Designing an antibody Fv against a LysR-type helix-turn-helix protein

The starting design is an antibody Fv set against a mostly helical surface of an HTH LysR-type domain-containing protein from Actinomycetes. Every structure and binding effect here is a computed prediction, not a laboratory finding.

Target: MDVTLLSAFVRVSEIGSISEAAPVLGYSQPGLSQRIQSLERRLGCRLFERGPQGVQLTDTGAAVLPYARILLTVADELAATARRPVG

Starting design: VH: QVQLVESGPEMRKPGESLKISCKTSGYTSLPYLLAWVRQLPGKGLQWMGIIVPKLGIIRYHPSVQGHVTMSTDSSLTTAYLQWSSLKASDTGIYYCAREDDPLIGNRALGSWGQGTLVTVSS VL: DIQLTQSPDSLAVSLGERATINCKSSQSLFHKDLGHNLLAWYQHKSGQPPKLLFFWASNRASGVSDRFSGSGSGTDFTLTIDNLQAEDVALYYCQHGNLFQMNFGQGTKLEIK

Predicted structure:
Amino acid sequence: MDVTLLSAFVRVSEIGSISEAAPVLGYSQPGLSQRIQSLERRLGCRLFERGPQGVQLTDTGAAVLPYARILLTVADELAATARRPVG
Amino acid sequence: QVQLVESGPEMRKPGESLKISCKTSGYTSLPYLLAWVRQLPGKGLQWMGIIVPKLGIIRYHPSVQGHVTMSTDSSLTTAYLQWSSLKASDTGIYYCAREDDPLIGNRALGSWGQGTLVTVSS
Amino acid sequence: DIQLTQSPDSLAVSLGERATINCKSSQSLFHKDLGHNLLAWYQHKSGQPPKLLFFWASNRASGVSDRFSGSGSGTDFTLTIDNLQAEDVALYYCQHGNLFQMNFGQGTKLEIK
């Protein structure tokens, strides 16, 4: 599971729009959409649905989101630990 | 909508055991973060430990590692803080606190218990 | 381990004036993948539990007066209270939290001059 896919999911859920999230995250709109679709394929579920004002989480998306945030936090600590000298 | 209710005040002598509790409601089916934070006399707020009950994640502050134990009940709605052998220096106020909404996951402590006063004196 | 240093340790400010409290972190608190500065502010009044004021440095918690503002990024953060009221007398703490630590600054005592 690539941390960039999880980050894309988290950030799109906060911004509520792929078109608005793409420039903020440094992606083209198709590139960001493909990252979300790739994550959905790996999880076997839809994380977003079309809403009146862009995208919003599905029930499954809302259940998954807290885990995505936790994984990103743990990934950062893994990297920090790898850089720490062993005493 | 998140609520935390702590057990009542405790008085003990050094060397005695103690288990205090924190009952929480709201969003407990999600992997919520709960922390124990204490305030010793004349000191500021100090975190003691972090628990994510649903995931079995537990992290202690080094100053209390080996001195206290954190746990939860099987329903993951009651958190416990336990000493096997209290010291006079454990006298203080003990808060449980948690993030309000795991969907936001801001790791900030939006909801706090009322605090449990623990007095340890000979 | 991340250390947070607040300044000043205490201040007295006249009613209706502005109070400014600073928090400096030993390391950047910006999390690239989450997209936020992981810094919170708390108010702690005597006889009450602490109350969350801001998370992610500048995001106002529910029920917090618009006289309060949080700002800053990276290693330097500021809590500002405009139009100071008697009810604002309290200890104020900055805090950094994740799954591994929940470090608080040493606290700042705010009083009415």

Numbering runs sequentially along each chain. Binder residues carry VH or VL, and unprefixed residues belong to the target. The VH loops cover Pro66, Tyr67 and Ile70 and hydrogen-bond to Arg69. The VL loops span Arg69 to Glu77 and also reach Ser7 and Glu14. Each step mutates the template, the best design so far.

1. VH I57L and VL D33Y/G35Q/M102S come first. VL Asp33 touches Leu72 and bonds through its backbone to Ser7, VL Gly35 grazes Arg11, and the other two make no steady contact. Would swapping the template for this variant improve the design? No, it is a predicted lateral change, and the template stays. VL Tyr33 adds Val3 and Ala75, and VL Gln35 meets Arg11, without evident net benefit.

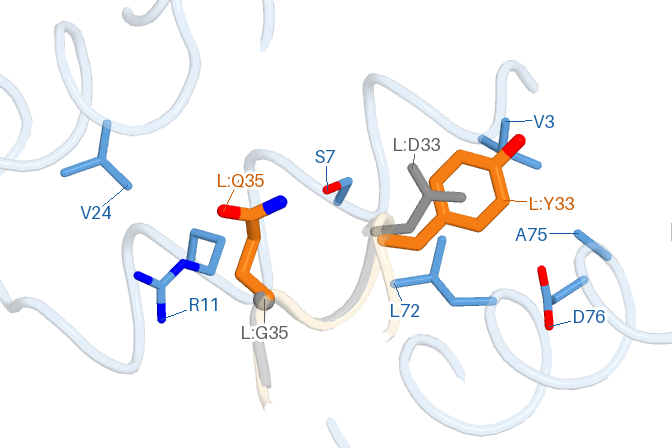
VL D33Y/G35Q near target Val3, Ser7, Arg11 and Leu72, with old side chains gray, new ones orange and target residues blue. These views use one predicted model apiece and draw its polar contacts as dashes; the text counts only contacts that most of the models share.

2. VH P31I replaces a proline nestled against Pro66, Tyr67 and Ile70. Will it let the binder engage more strongly? No, far less strongly by prediction, and the complex cannot be placed reliably. Isoleucine is also hydrophobic, so proline's compact ring or its restraint on the backbone probably matters.

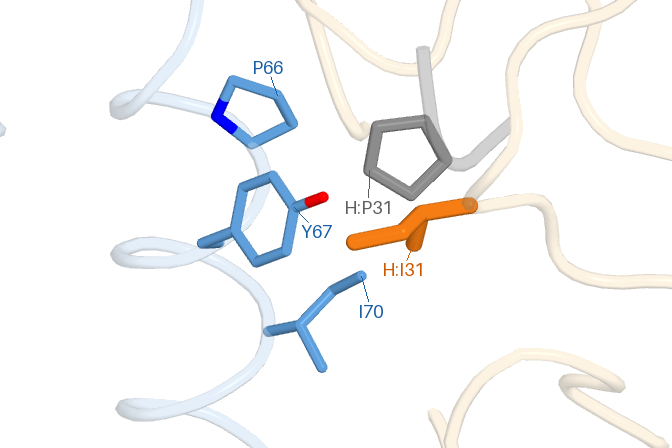
VH P31I with target Pro66, Tyr67 and Ile70.

3. VL F100L shrinks a side chain resting on Val74 and Glu77. How would you describe its impact on binding? Positive, in the prediction, and it enters the template. VL Leu100 contacts Thr73, VH Arg59 gains a salt bridge to Glu77, and VH Arg107 hydrogen-bonds to Thr73 and the Arg69 backbone. VL Leu99 loses Ile70 and Thr73, but the new polar contacts may outweigh that.

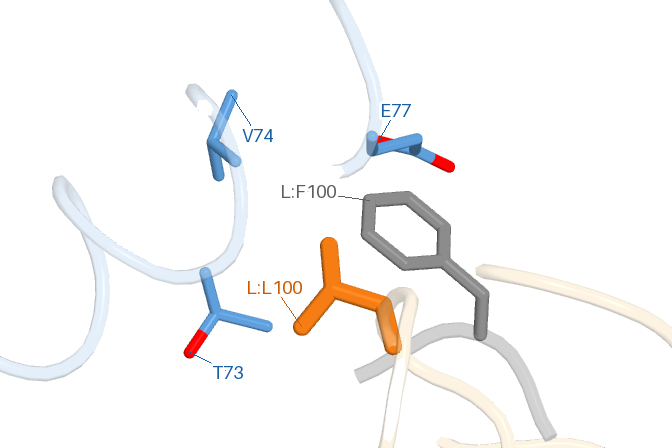
VL F100L with target Thr73, Val74 and Glu77.

4. VH P31I/I57T joins VL H31Y/D33A. VH Pro31 covers the Pro66 patch, VH Ile57 brushes Ile70, VL His31 touches Leu72 and Asp76, and VL Asp33 touches Ser7 and Leu72. Would this swap be an improvement? No, it is a large predicted setback, with no dependable binding geometry. VH P31I did the same alone, so the other mutations cannot be judged.

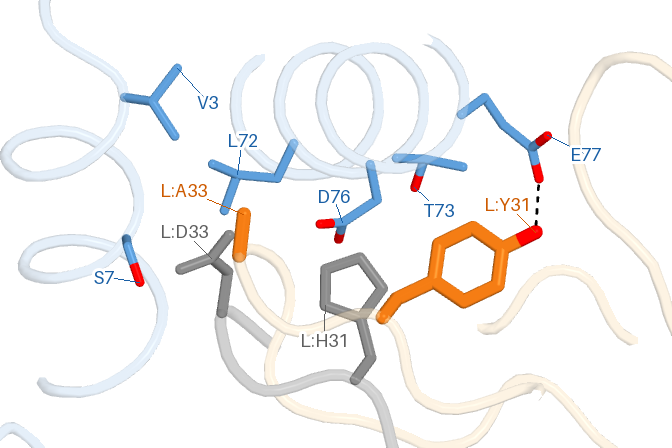
VL H31Y/D33A with target Ser7, Leu72 and Asp76.

5. Next is VH R107Y with VL Q27E/H31T/L100F. VH Arg107 bonds to Arg69 and Thr73, VL Gln27 has no steady partner, VL His31 touches Leu72 and Asp76, and VL Leu100 touches Thr73. Will the binder engage more strongly? Yes, by prediction, and all four are carried forward, undoing step 3's mutation. VH Tyr107 both bonds to and leans on Thr73, VL Glu27 forms a salt bridge with Arg84, and VL Thr31 keeps Asp76. The backbones of VL Lys32 and VL Asp33 now bond to Asp76, while VL Phe100 meets Glu77 and the VH Arg59 bridge disappears. The credit cannot be divided.

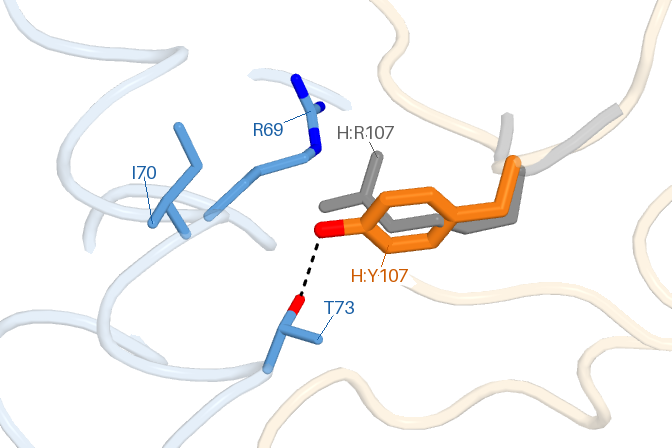
VH R107Y with target Arg69, Ile70 and Thr73.

6. VH K54Q accompanies VL L34I/F100W. VH Lys54 skims Tyr67, VL Leu34 touches Leu72 and Thr73 with a backbone bond to Asp76, and VL Phe100 rests on Glu77. What is the impact on binding? Strongly negative, as modelled. VL Ile34 keeps its partners and VL Trp100 adds Thr73 and Val74, but VL Lys32 loses Asp76 and VL Leu99 loses Ile70. Added bulk or branching may displace these neighbours.

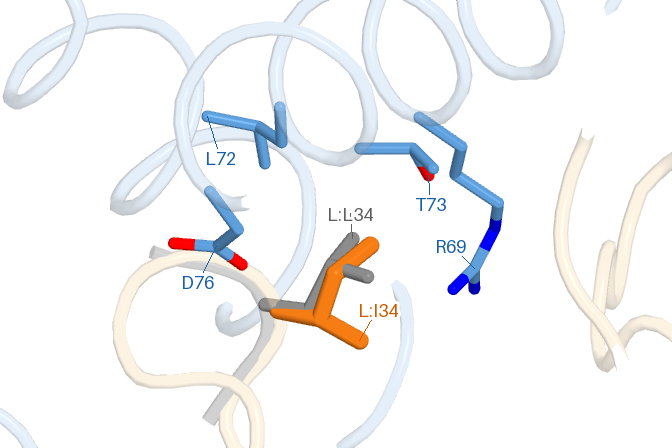
VL L34I with target Leu72, Thr73 and Asp76.

7. VH L34M comes with VL D33Y/G97A. Only VL Asp33 contacts the target steadily, touching Val3 and Leu72, bonding through its backbone to Ser7 and Asp76, and holding its charge near Asp76. Would this variant improve on the template? Yes, it is a predicted improvement, and all three are kept. VL Tyr33 preserves the bonds, adds Ala75 and removes the like-charge pairing. That pairing was not apparent in step 1, which may explain why tyrosine brought no net gain there.

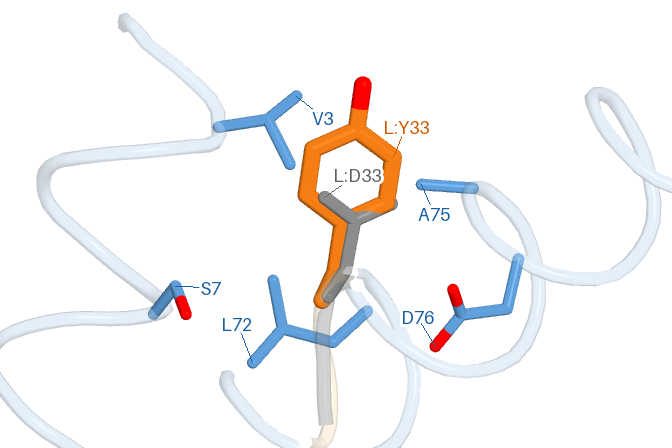
VL D33Y with target Val3, Ser7, Leu72, Ala75 and Asp76.

8. VL T31Y/L34F/Q101K alters a threonine on Asp76, a leucine against Arg69, Leu72 and Thr73, and a glutamine grazing Arg84. Will the binder engage more strongly? No, the model expects weaker binding. VL Tyr31 stays on Asp76, but VL Phe34 gives up Leu72 and Thr73. VL Lys101 gains a salt bridge to Glu77 while approaching the positive Arg84. Lost packing and repulsion may both contribute.

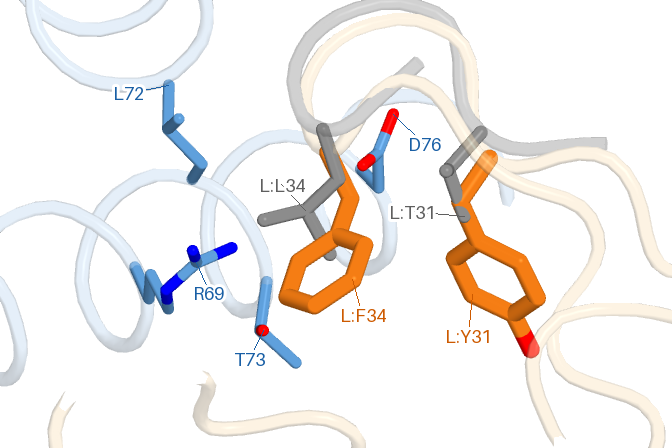
VL T31Y/L34F with target Arg69, Leu72, Thr73 and Asp76.

9. VL W56H replaces a tryptophan that only brushes Glu14. How does it affect binding? Negligibly, by prediction, so the template stays. VL His56 makes no steady contact, and VH Pro102 gains a backbone bond to Arg69. The position seems peripheral.

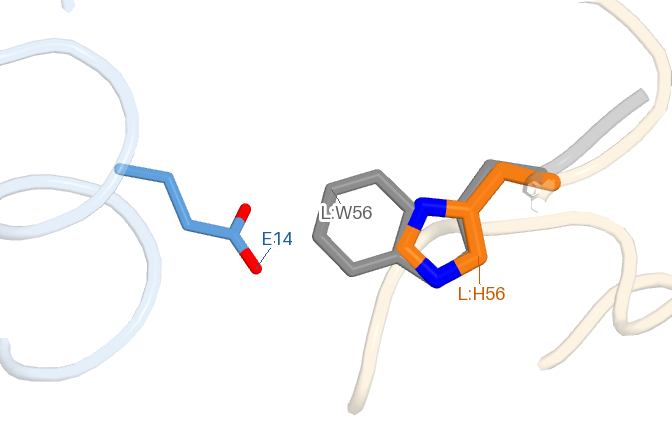
VL W56H with target Glu14.

10. VH L33V/I104P is paired with VL T31H. VH Leu33 has no steady contact, VH Ile104 bonds through its backbone to Arg69, and VL Thr31 touches Asp76. Would the swap be an improvement? No, a large setback is predicted. VH Pro104 keeps the bond and adds Pro66, and VL His31 bonds to the Leu72 backbone. However, VH Leu103 leaves Pro66, and the links from VL Glu27 to Arg84 and VL Lys32 to Asp76 break, suggesting that the loops shift.

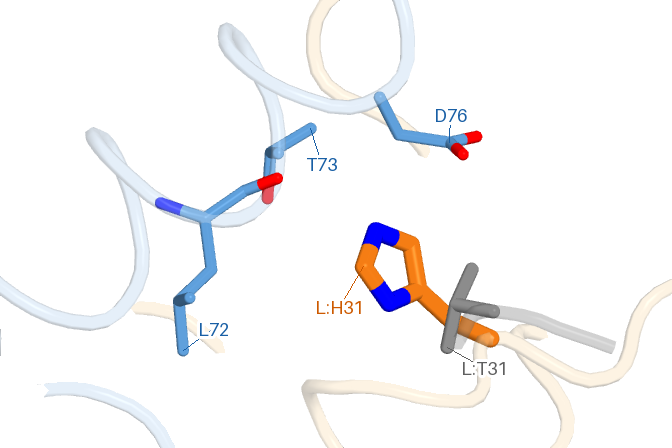
VL T31H with target Leu72, Thr73 and Asp76.

11. VH P31E/K54I joins VL K32R/F100N. VH Pro31 covers Pro66, Tyr67 and Ile70, VH Lys54 skims Tyr67, VL Lys32 bonds to Asp76, and VL Phe100 rests on Glu77. Will engagement be stronger? No, it is predicted to be much weaker. VH Glu31 leaves the patch and VH Ile54 takes it over. VL Arg32 keeps the backbone bond, while VL Asn100 hardly reaches Glu77. Covering the patch from elsewhere may not replace the proline, though the mutations are confounded.

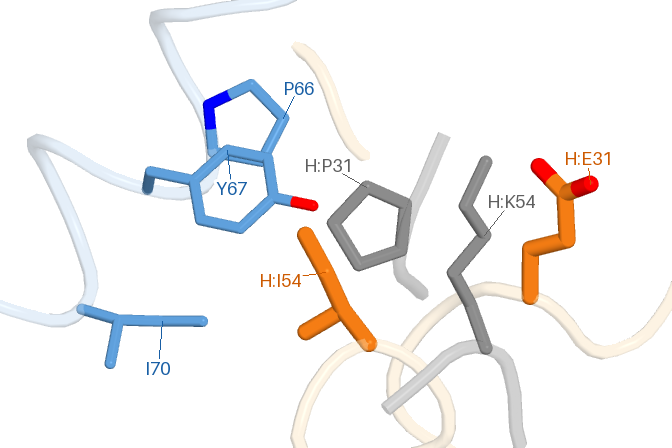
VH P31E/K54I with target Pro66, Tyr67 and Ile70, the old binder laid onto the new pose.

12. VH Y107F comes with VL E27L/N98H. VH Tyr107 bonds to Thr73, VL Glu27 pairs with Arg84, and VL Asn98 lightly touches Thr73 and Glu77. What is the impact on binding? Strongly negative, in the model. VH Phe107 still touches Thr73 but has no hydroxyl to bond with, and VL Leu27 cannot form a salt bridge. These losses probably outweigh the contact VL His98 makes with Glu77.

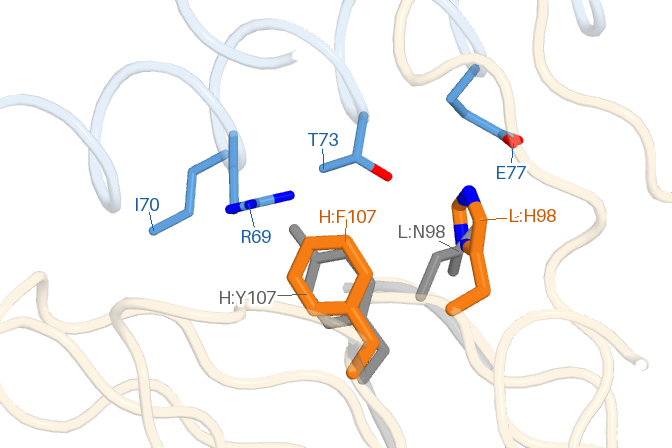
VH Y107F and VL N98H with target Thr73 and Glu77.

13. VL Y33D removes the ring lying against Val3, Leu72, Ala75 and Asp76. Would this reversion improve on the template? No, it is a large predicted setback. VL Asp33 loses Ala75 and brings negative charge back beside Asp76, and VL Lys32 loses its bond there. This isolates the tyrosine's value in this template, probably a mix of packing and avoided repulsion.

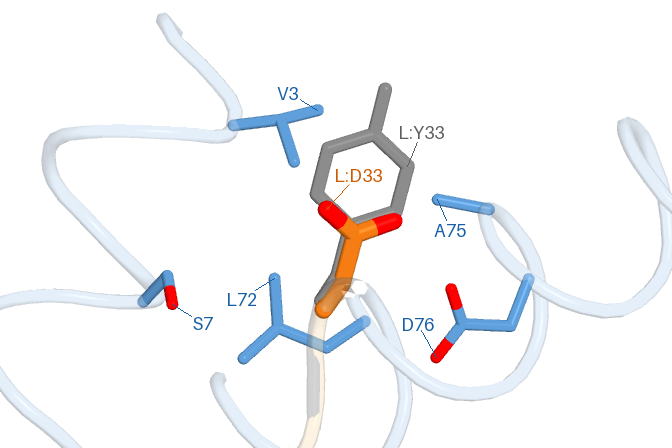
VL Y33D with target Val3, Leu72, Ala75 and Asp76.

14. VH L33V/Y107R accompanies VL T31H/G35Q. VH Leu33 has no steady partner, VH Tyr107 holds Thr73, VL Thr31 touches Asp76, and VL Gly35 grazes Arg11. Will the binder engage more strongly? No, far less strongly, by prediction. VH Arg107 misses Thr73, and although VL His31 keeps Asp76 and VL Gln35 meets Arg11, the Arg84 bridge and the bonds from VL Lys32 and VL Tyr33 to Asp76 vanish. Step 10 shares VH L33V and VL T31H and has similar losses, so either may be involved.

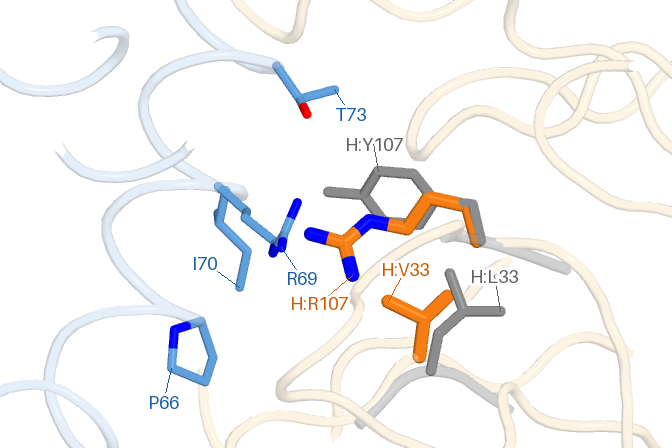
VH L33V/Y107R with target Pro66, Arg69, Ile70 and Thr73.

15. VH L103N changes a leucine that lies against Ala62 and Pro66 and bonds through its backbone to Arg69. How would you describe its impact on binding? Negative, according to the prediction. VH Asn103 keeps the bond but trades Ala62 and Pro66 for Leu65. A polar amide probably suits this nonpolar surface less well.

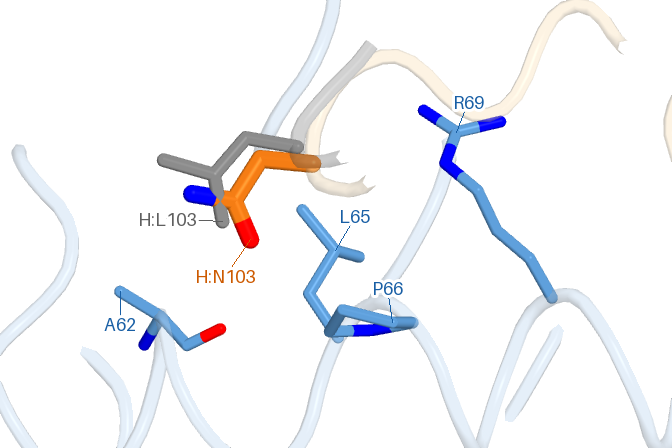
VH L103N with target Ala62, Leu65, Pro66 and Arg69.

The best design is the template from step 7, carrying VH L34M/R107Y and VL Q27E/H31T/D33Y/G97A. It is predicted to bind far better than the start, with a confidently modelled interface.

Final design: VH: QVQLVESGPEMRKPGESLKISCKTSGYTSLPYLMAWVRQLPGKGLQWMGIIVPKLGIIRYHPSVQGHVTMSTDSSLTTAYLQWSSLKASDTGIYYCAREDDPLIGNYALGSWGQGTLVTVSS VL: DIQLTQSPDSLAVSLGERATINCKSSESLFTKYLGHNLLAWYQHKSGQPPKLLFFWASNRASGVSDRFSGSGSGTDFTLTIDNLQAEDVALYYCQHANLFQMNFGQGTKLEIK

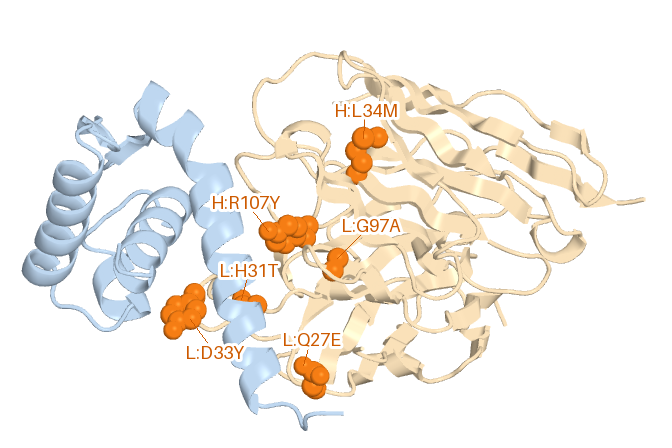
The final complex, with the target pale blue, the binder pale orange and side chains that differ from the start as orange spheres.

The predictions favor nonpolar cover at one end of the site: proline at VH 31 over Pro66, Tyr67 and Ile70, and leucine at VH 103 against Ala62 and Pro66. At the other end they favor tyrosine at VL 33 against Val3, Leu72 and Ala75. Single mutations support these three choices. Grouped mutations point less firmly to tyrosine at VH 107 for Thr73, glutamate at VL 27 for Arg84, threonine at VL 31 and leucine at VL 34. VL 100 accommodates leucine or phenylalanine, depending on its surroundings.

The favored design also keeps backbone bonds from VH 103 and 104 to Arg69 and from VL 32 to 34 to Asp76. The predictions argue against replacing VH Pro31, making VH 103 polar, placing negative charge beside Asp76, or adding contacts at the expense of those backbone bonds.